Target, pyrrolidone-carboxylate peptidase from Pseudomonas fluorescens: MRIVLLTGFEPFDQDPVNPSWEAVRQLEGVQLADDVQIIARRLPCAFATAGARLAQLIDELHPEMVIATGLGPGRSDISIERVAINVNDARIPDNLGEQPIDTAVAPDGPAAYFTTLPIKAMVRAVRGAGIAASVSQTAGTFVCNQVFYLLQHALAATAVRSGFIHVPYLPEQVTGSQRPSMALETMVAGLHAAVLAAWQTPVDAKEAGGQVS

Starting design, a 78-residue minibinder: MSEAEREEERRRREVLRKAKELLERVRRLKRETTDPERREEYAMYEVVIERNIENFEEGLVSVDQMEMDLAFYRAMVR

Computed backbone of the complex, before any changes:
Amino acid sequence: MRIVLLTGFEPFDQDPVNPSWEAVRQLEGVQLADDVQIIARRLPCAFATAGARLAQLIDELHPEMVIATGLGPGRSDISIERVAINVNDARIPDNLGEQPIDTAVAPDGPAAYFTTLPIKAMVRAVRGAGIAASVSQTAGTFVCNQVFYLLQHALAATAVRSGFIHVPYLPEQVTGSQRPSMALETMVAGLHAAVLAAWQTPVDAKEAGGQVS
Amino acid sequence: MSEAEREEERRRREVLRKAKELLERVRRLKRETTDPERREEYAMYEVVIERNIENFEEGLVSVDQMEMDLAFYRAMVR
């Protein structure tokens, strides 16, 4: 059985749920092909522990593809991230009370990593299912960006393709506000389309993840 | 074209213009800096902003997302 690992985050701040986990957990065990299935796991929303947990999961499961997901406040679509930057700069504390300010994710690492996913094909597939999607160039400087950076860093010398997707709030999380949201069922369908397209697209020669300089 | 469509088109032109201005500023900062770490950062911002503009022109980046991306990199580039 070949594995595609999807991750979402635990609840953060004062929110009782995290839409990334709520959506990703519904994809547990979904077959992408006869011998390929999705395994869903949850990461802590903490600078000190998220990367270590992700590394443990990769070592335990030996996935052939890894896609991390997280909540992107203010987003109205499935946002497929191109780049993780080597900067932690947290505006609020994480779940363990840490708030790094303008520090490197990996002190000896490069300034950025690009996704190795075929993000253009993924955006097109989500849109083909009638669901809003776009390429995003900002994963932020909080735990989501750190996880994305560390994921790409850990897998840089391997053939395992990896990247990050931000999802909107659920509608019930933004009741009484002007903030954009996406229904859970729509979010699950969009993620499924994106993951399937990523698996089915062996090479995207015009994607930044190829690093054809 | 509806008024909403006209407003969307104005937003598209404005964000693209601002992104190109930021790109020029990044290229200048990259040329002028004597700090290797800063040069590497500016080189990274240059690549990211160039790809952002390309993907936006291809229709892969929504106007909302382009505005978010621009605001982020304007804050990061000093």
């Amino acid at each position: 059985m070949r594995i595609v690992l999807l991750t979402g985050f635990e609840p953060f701040d004062q929110d009782p749920v995290n839409p990334s986990w709520e959506a990703v957990r519904q994809l547990e065990g979904v077959q992408l092909a006869d011998d390929v299935q999705i395994i869903a796991r949850r990461l802590p929303c903490a600078f000190a522990t998220a990367g270590a947990r992700l590394a443990q999961l990769i070592d335990e499961l030996h996935p052939e593809m890894v896609i991390a997901t997280g909540l992107g406040p203010g987003r109205s679509d499935i946002s497929i991230e191109r780049v993780a930057i080597n900067v932690n700069d947290a505006r609020i504390p994480d779940n363990l009370g840490e708030q790094p300010i303008d520090t490197a994710v990996a002190p000896d690492g490069p300034a950025a990593y690009f996704t190795t996913l075929p993000i253009k094909a993924m955006v097109r597939a989500v849109r083909g299912a009638g669901i809003a999607a776009s390429v995003s160039q900002t994963a932020g400087t909080f735990v989501c960006n750190q996880v994305f950076y560390l994921l790409q860093h850990a897998l840089a010398a391997t053939a395992v393709r990896s990247g990050f997707i931000h999802v909107p709030y659920l509608p019930e999380q933004v009741t009484g506000s002007q903030r954009p949201s996406m229904a859970l069922e729509t979010m699950v369908a969009g993620l499924h389309a994106a993951v399937l397209a990523a698996w089915q697209t062996p090479v995207d020669a015009k994607e930044a993840g190829g690093q054809v300089s | 074209m509806s008024e909403a469509e006209r407003e969307e088109e104005r937003r598209r032109r404005e964000v693209l213009r601002k992104a190109k201005e930021l790109l020029e500023r990044v290229r200048r900062l990259k040329r002028e800096t004597t700090d290797p770490e800063r040069r590497e950062e500016y080189a990274m911002y240059e690549v990211v902003i160039e790809r952002n503009i390309e993907n936006f022109e291809e229709g892969l980046v929504s106007v909302d997302q382009m505005e978010m991306d621009l605001a982020f990199y304007r804050a990061m580039v000093r």

The target site combines a hydrophobic patch (Val83, Ile85, Val87, Phe114), an exposed stretch of backbone from Ser134 to Thr138, and basic residues including Arg82, Lys120 and Arg127. The binder meets it with helix 2, helix 3 and the loop between them. All structures and outcomes here are computed predictions, and none has been confirmed by experiment.

## Round 1: Val48Arg

Val48, on binder helix 2, rests against the target's Val83, Phe114 and Gln137. With arginine there, the design scores far below the start, which remains the current lead. The binder can no longer be placed reliably, probably because a long, charged side chain does not fit this largely hydrophobic spot.

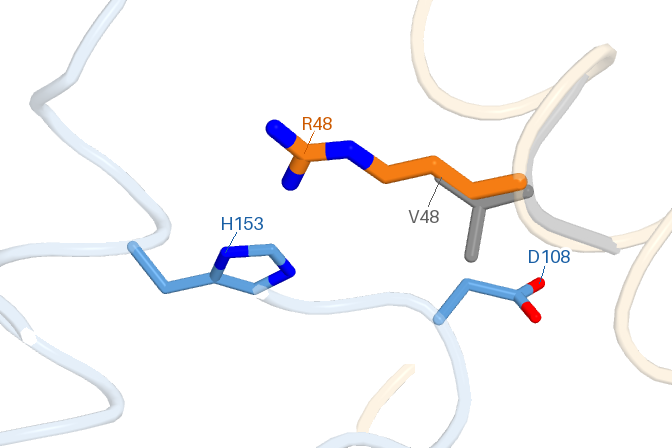
Val48Arg near target Asp108 and His153, with the old binder laid onto the new pose (old side chain gray, new one orange, target residues blue). Here and below, any dashes link polar atoms that lie close in one sampled model; the description keeps to bonds found in a majority of the models.

## Round 2: Glu58Tyr

Binder Glu58, at the end of helix 2, forms a salt bridge with target Lys120. The tyrosine variant probably scores below the current lead and is dropped. The ring finds no steady partner, and binder Asn55 loses its hydrogen bond to target Arg82. Giving up the charge pair is a plausible cost.

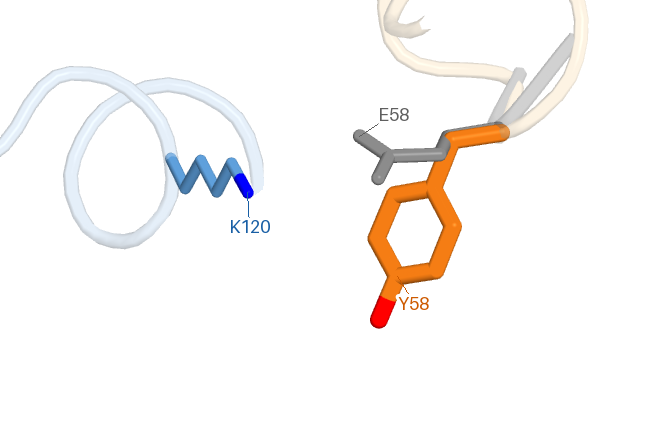
Glu58Tyr beside target Lys120.

## Round 3: Asn52Leu, Asp64Lys and Tyr73His

Binder Asn52 (helix 2) and Tyr73 (helix 3) both lie against target Gln137, and Tyr73 also hydrogen bonds to its backbone. Binder Asp64 (helix 3) just grazes target Ser76. Together the substitutions score far below the current lead. No dependable pose emerges. Disturbed packing around Gln137 may be responsible, but no single substitution can be blamed.

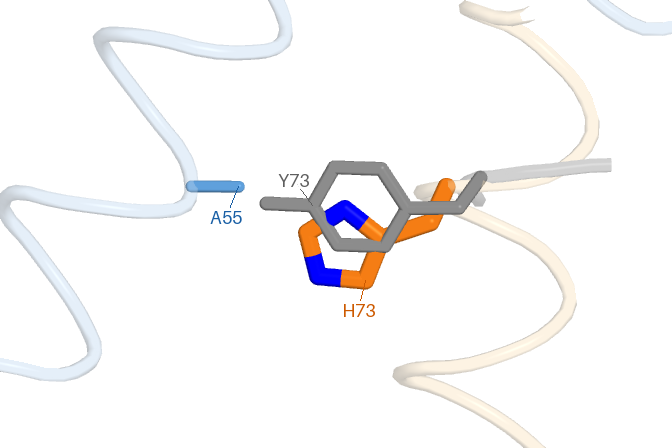
Tyr73His near target Ala55, with the old binder laid onto the new pose.

## Round 4: Arg51His

Arg51, on binder helix 2, leans on target Arg82, bringing like charges close. Histidine scores level with the current lead and is not kept. It contacts target Arg82 and Phe114, while binder Glu40 leaves target Ala111. Any relief of charge repulsion appears to be small or offset.

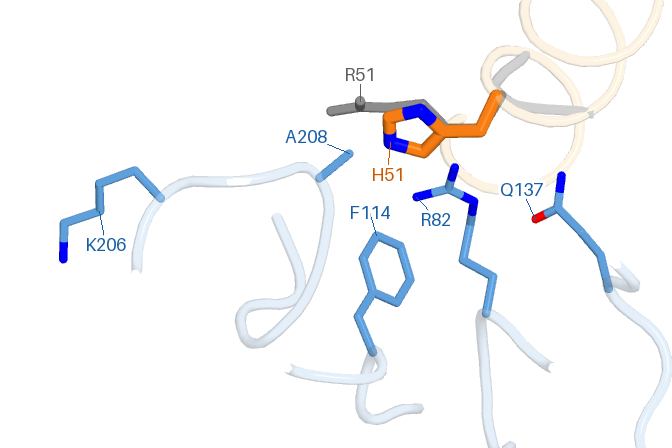
Arg51His among target Arg82, Phe114 and Gln137.

## Round 5: Glu40Ile

Binder Glu40, early in helix 2, sits against target Ala111. This substitution scores below the current lead. Isoleucine only brushes Ala111, and binder Arg51 parts from target Arg82. A shorter, branched side chain may reach this edge of the site less well.

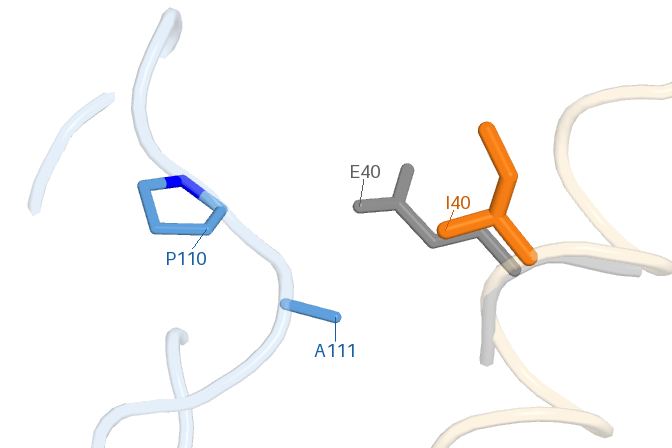
Glu40Ile beside target Pro110 and Ala111.

## Round 6: Gly59Tyr

Gly59, in the binder loop, hydrogen bonds through its backbone to target Arg127. The variant scores about the same as the current lead, so glycine stays. Tyrosine preserves the bond and its ring adds no contact, suggesting that the backbone does the work here.

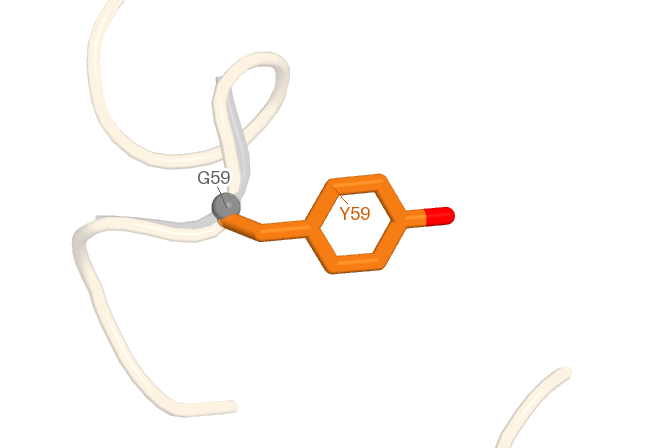
Gly59Tyr, with no target residue close enough to draw.

## Round 7: Val48Tyr

Tyrosine replaces binder Val48, the helix 2 residue nestled among target Val83, Phe114 and Gln137. The result scores far below the current lead. As with arginine, the binder's placement becomes uncertain. Since a charged and a neutral replacement fare alike, excess size is the likely common cause.

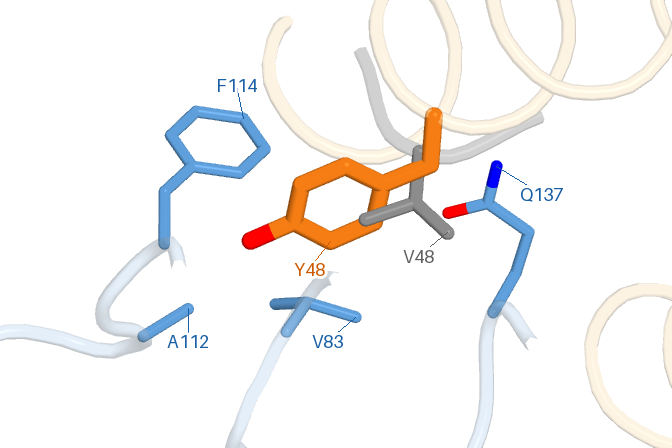
Val48Tyr with target Val83, Ala112, Phe114 and Gln137.

## Round 8: Met68Val

Met68, on binder helix 3, lies along target Arg75. Valine scores below the current lead. It only skims target Thr138, and binder Phe72 loses contact with target Gly140. Valine may be too small to fill this space.

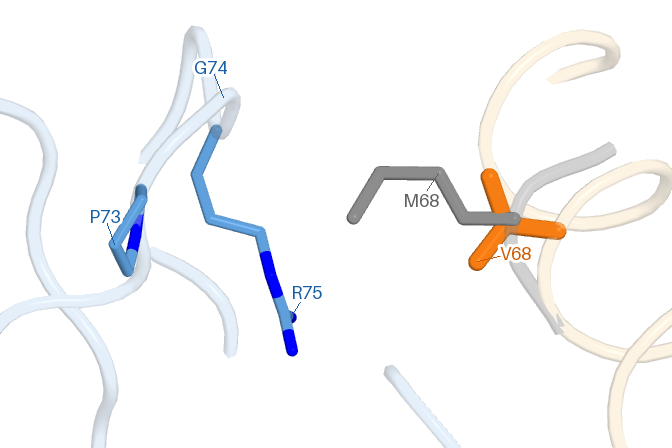
Met68Val near target Pro73, Gly74 and Arg75.

## Round 9: Val61Leu

Val61, in the binder loop, touches target Val135. Leucine scores far below the current lead. It still meets Val135, but binder Met44, Val47 and Arg51 lose their respective contacts with target Ala111, Phe114 and Arg82. The longer side chain may act as a wedge that shifts helix 2.

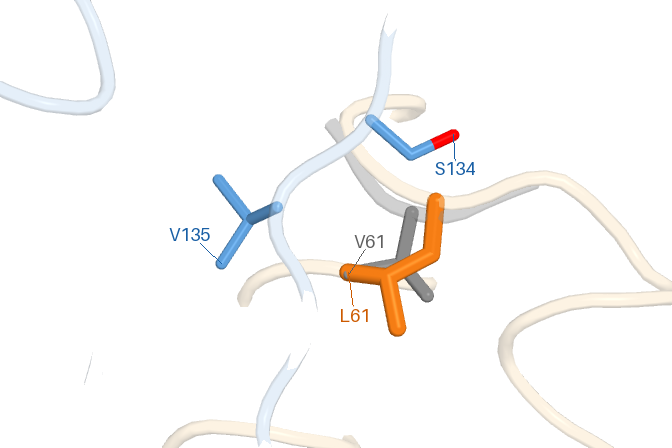
Val61Leu beside target Ser134 and Val135.

## Round 10: Val61Thr

The same binder loop valine, resting on target Val135, now becomes threonine. The design scores slightly above the current lead and replaces it. Thr61 hydrogen bonds to the backbone of Val135, although binder Leu60 loses touch with target Val123. Threonine probably suits the position because it keeps valine's shape while offering a hydroxyl to the exposed strand.

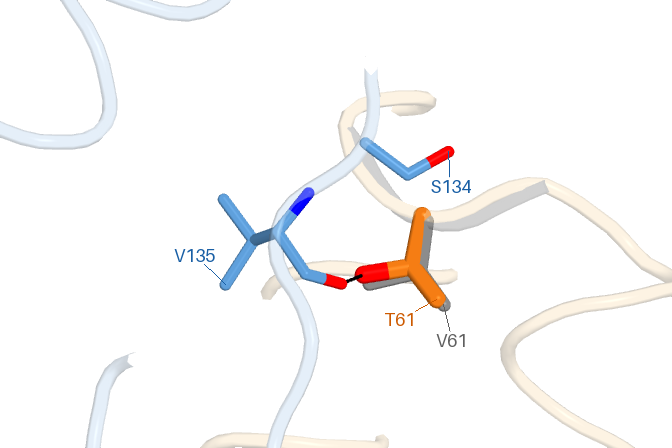
Val61Thr beside target Ser134 and Val135.

## Round 11: Ser62Ala

Binder loop residue Ser62 hydrogen bonds to target Ser134 through both backbone and side chain. Alanine scores on a par with the current lead and is not carried forward. Only the backbone bond survives, so the hydroxyl seems dispensable, though new contacts elsewhere may mask its loss.

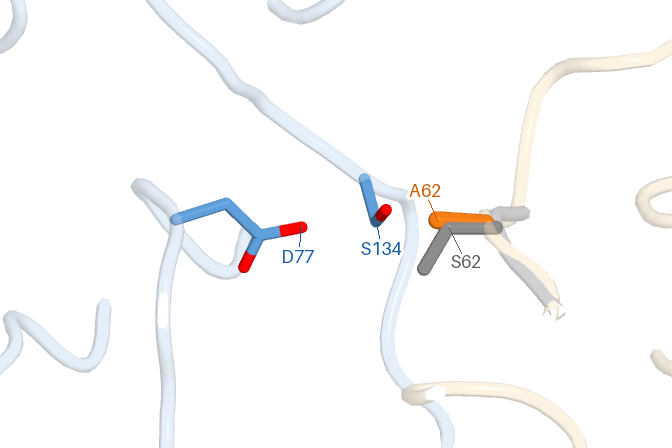
Ser62Ala near target Asp77 and Ser134.

## Round 12: Tyr73Trp

Tyr73, on binder helix 3, presses on target Gln137 and hydrogen bonds to its backbone. With tryptophan, the design scores below the current lead. The new ring keeps that bond and reaches target Val83 and Ile85, but binder Met44 loses target Ile85 and Ala111, and binder Phe72 loses target Gly140. The larger ring seems to crowd out its neighbours.

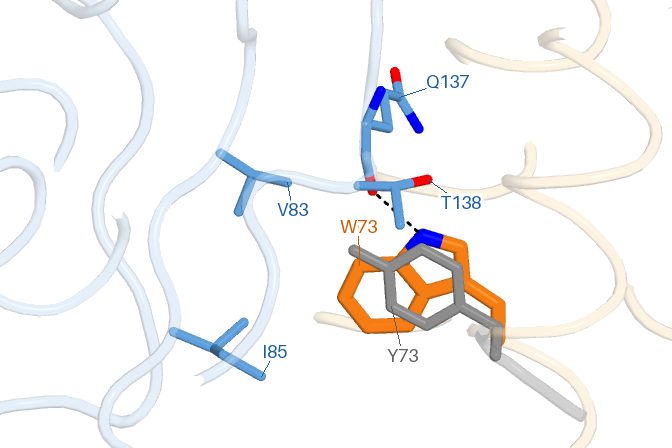
Tyr73Trp among target Val83, Ile85, Gln137 and Thr138.

## Round 13: Asn55Gln

Asn55, on binder helix 2, hydrogen bonds to target Arg82. Glutamine scores level with the current lead, which stands. It retains that bond, adds one to target Gln137 and touches target Val135, while binder Ser62 loses its backbone bond to target Ser134. The gains and losses may cancel.

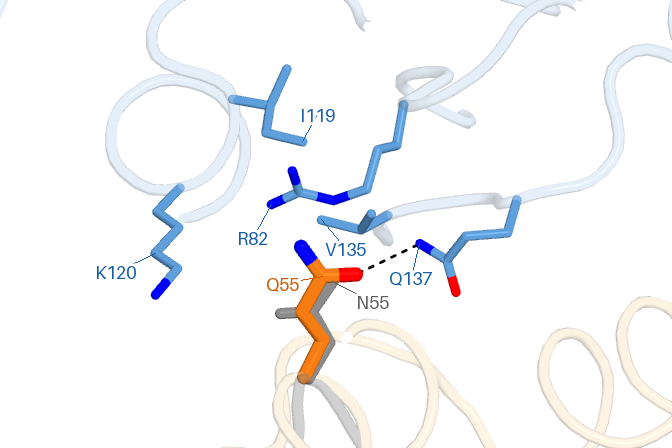
Asn55Gln with target Arg82, Lys120, Val135 and Gln137.

## Round 14: Asn55Asp

Aspartate replaces binder Asn55, a neutral hydrogen bond partner of target Arg82. It scores slightly above the current lead and is carried forward with Thr61. Asp55 forms a salt bridge with Arg82 and a hydrogen bond to target Gln137, from which binder Val48 withdraws. Glutamine also reaches Gln137 without benefit, so the negative charge is the likelier source of the gain.

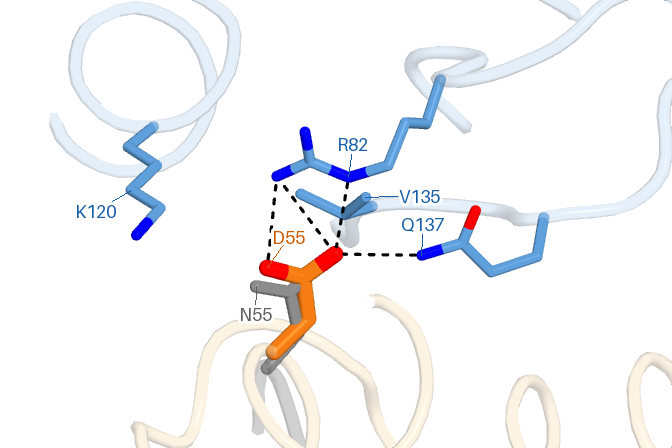
Asn55Asp with target Arg82, Lys120, Val135 and Gln137.

## Round 15: Glu7Asp

Glu7, on binder helix 1, has no lasting contact with the target. The variant scores about the same as the current lead and is set aside. Aspartate has no target partner either, as expected for a conservative change away from the interface.

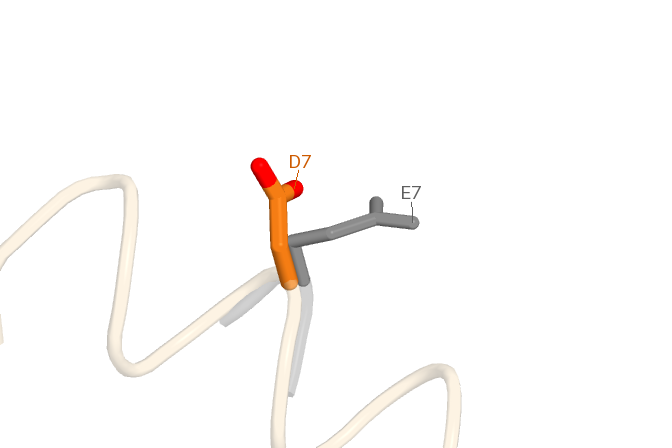
Glu7Asp, with no target residue near enough to show.

## Round 16: Thr61Trp

Binder Thr61 links the loop to the backbone of target Val135 by a hydrogen bond. Tryptophan scores far below the current lead. It lies against target Val135 and Gln137, but the threonine bond disappears, as does the backbone pairing of binder Leu60 with Val135. As with leucine, bulk here probably unseats the neighbouring contacts.

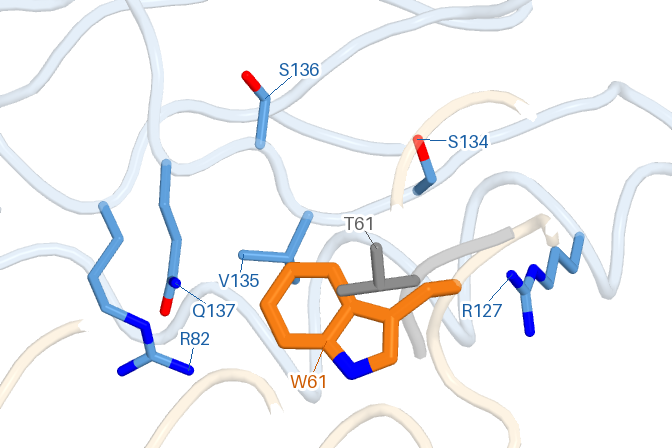
Thr61Trp among target Arg82, Arg127, Val135 and Gln137.

## Round 17: Met68Ile

Binder Met68, the helix 3 contact with target Arg75, becomes isoleucine. Scoring slightly above the current lead, this design takes its place. Ile68 makes only glancing contact with target Gly74, Arg75 and Thr138, while binder Gln65 gains a hydrogen bond to target Ser79. Isoleucine may fill the space better than valine, which was tried on an earlier lead, but the contacts do not clearly explain the gain.

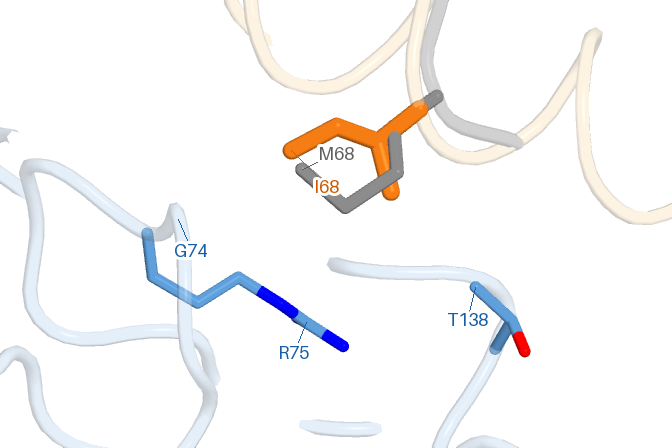
Met68Ile near target Gly74, Arg75 and Thr138.

## Round 18: Val47Arg, Arg51Tyr and Asn52Met

On binder helix 2, Val47 touches target Phe114, Arg51 abuts the like-charged target Arg82, and Asn52 meets target Gln137. The combination scores slightly above the current lead and is kept. Arg47 and Met52 retain their predecessors' partners, Tyr51 contacts both Arg82 and Phe114, and binder Ser62 gains a hydrogen bond to target Asp77. Less repulsion and fuller packing may help, but the individual effects cannot be separated, and removing the charge with Arg51His made no clear difference.

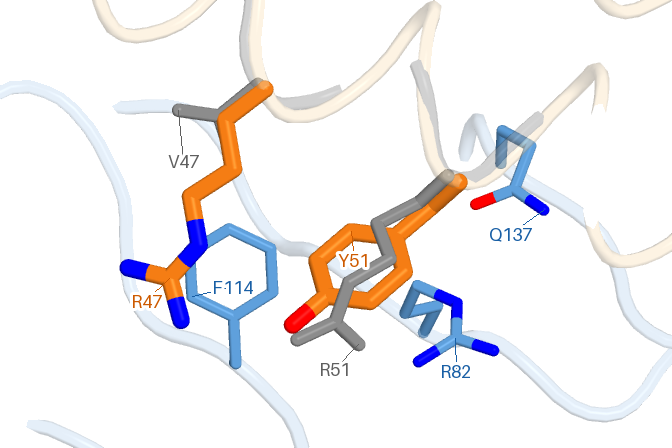
Arg51Tyr and Val47Arg with target Arg82, Phe114 and Gln137.

## The final design

The best design carries Val47Arg, Arg51Tyr, Asn52Met, Asn55Asp, Val61Thr and Met68Ile. Although each accepted step is slight, it scores far above the start, and its interface is predicted with confidence.

Final sequence: MSEAEREEERRRREVLRKAKELLERVRRLKRETTDPERREEYAMYERVIEYMIEDFEEGLTSVDQMEIDLAFYRAMVR

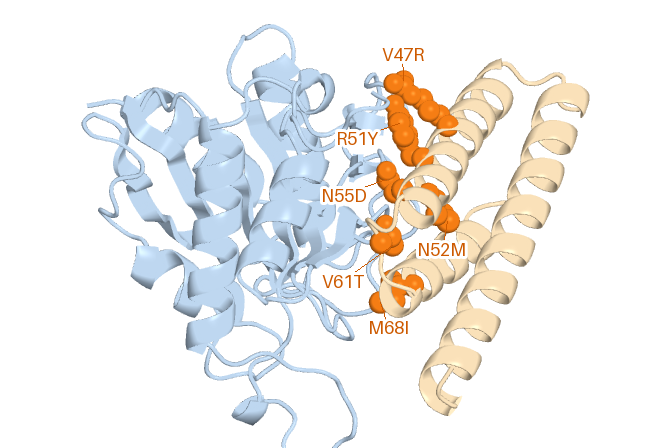
The final complex, with the target pale blue, the binder pale orange and the side chains that differ from the start as orange spheres.

## What this target wants

The predictions favor a binder loop that fits closely along the target's exposed strand. The backbones of binder residues 59, 60 and 62 hydrogen bond to target Arg127, Val135 and Ser134. Binder position 61 does best with a small side chain, with threonine slightly ahead of valine.

On binder helix 2, they favor a compact valine at 48 against target Val83 and Phe114, aspartate at 55 facing target Arg82, and probably glutamate at 58 facing target Lys120. Binder positions 47, 51 and 52 accept some variation, while glutamate is preferred to isoleucine at 40.

On binder helix 3, tyrosine at 73 bonds to the backbone of target Gln137 and is preferred to tryptophan, and isoleucine is the best residue tried at 68. Binder Met44, Phe72 and Met76 cover the hydrophobic surface around target Ile85 and Val87, though none is tested by substitution.

The clearest thing to avoid is added bulk at binder positions 48 and 61, where every larger residue tried sharply lowers predicted binding.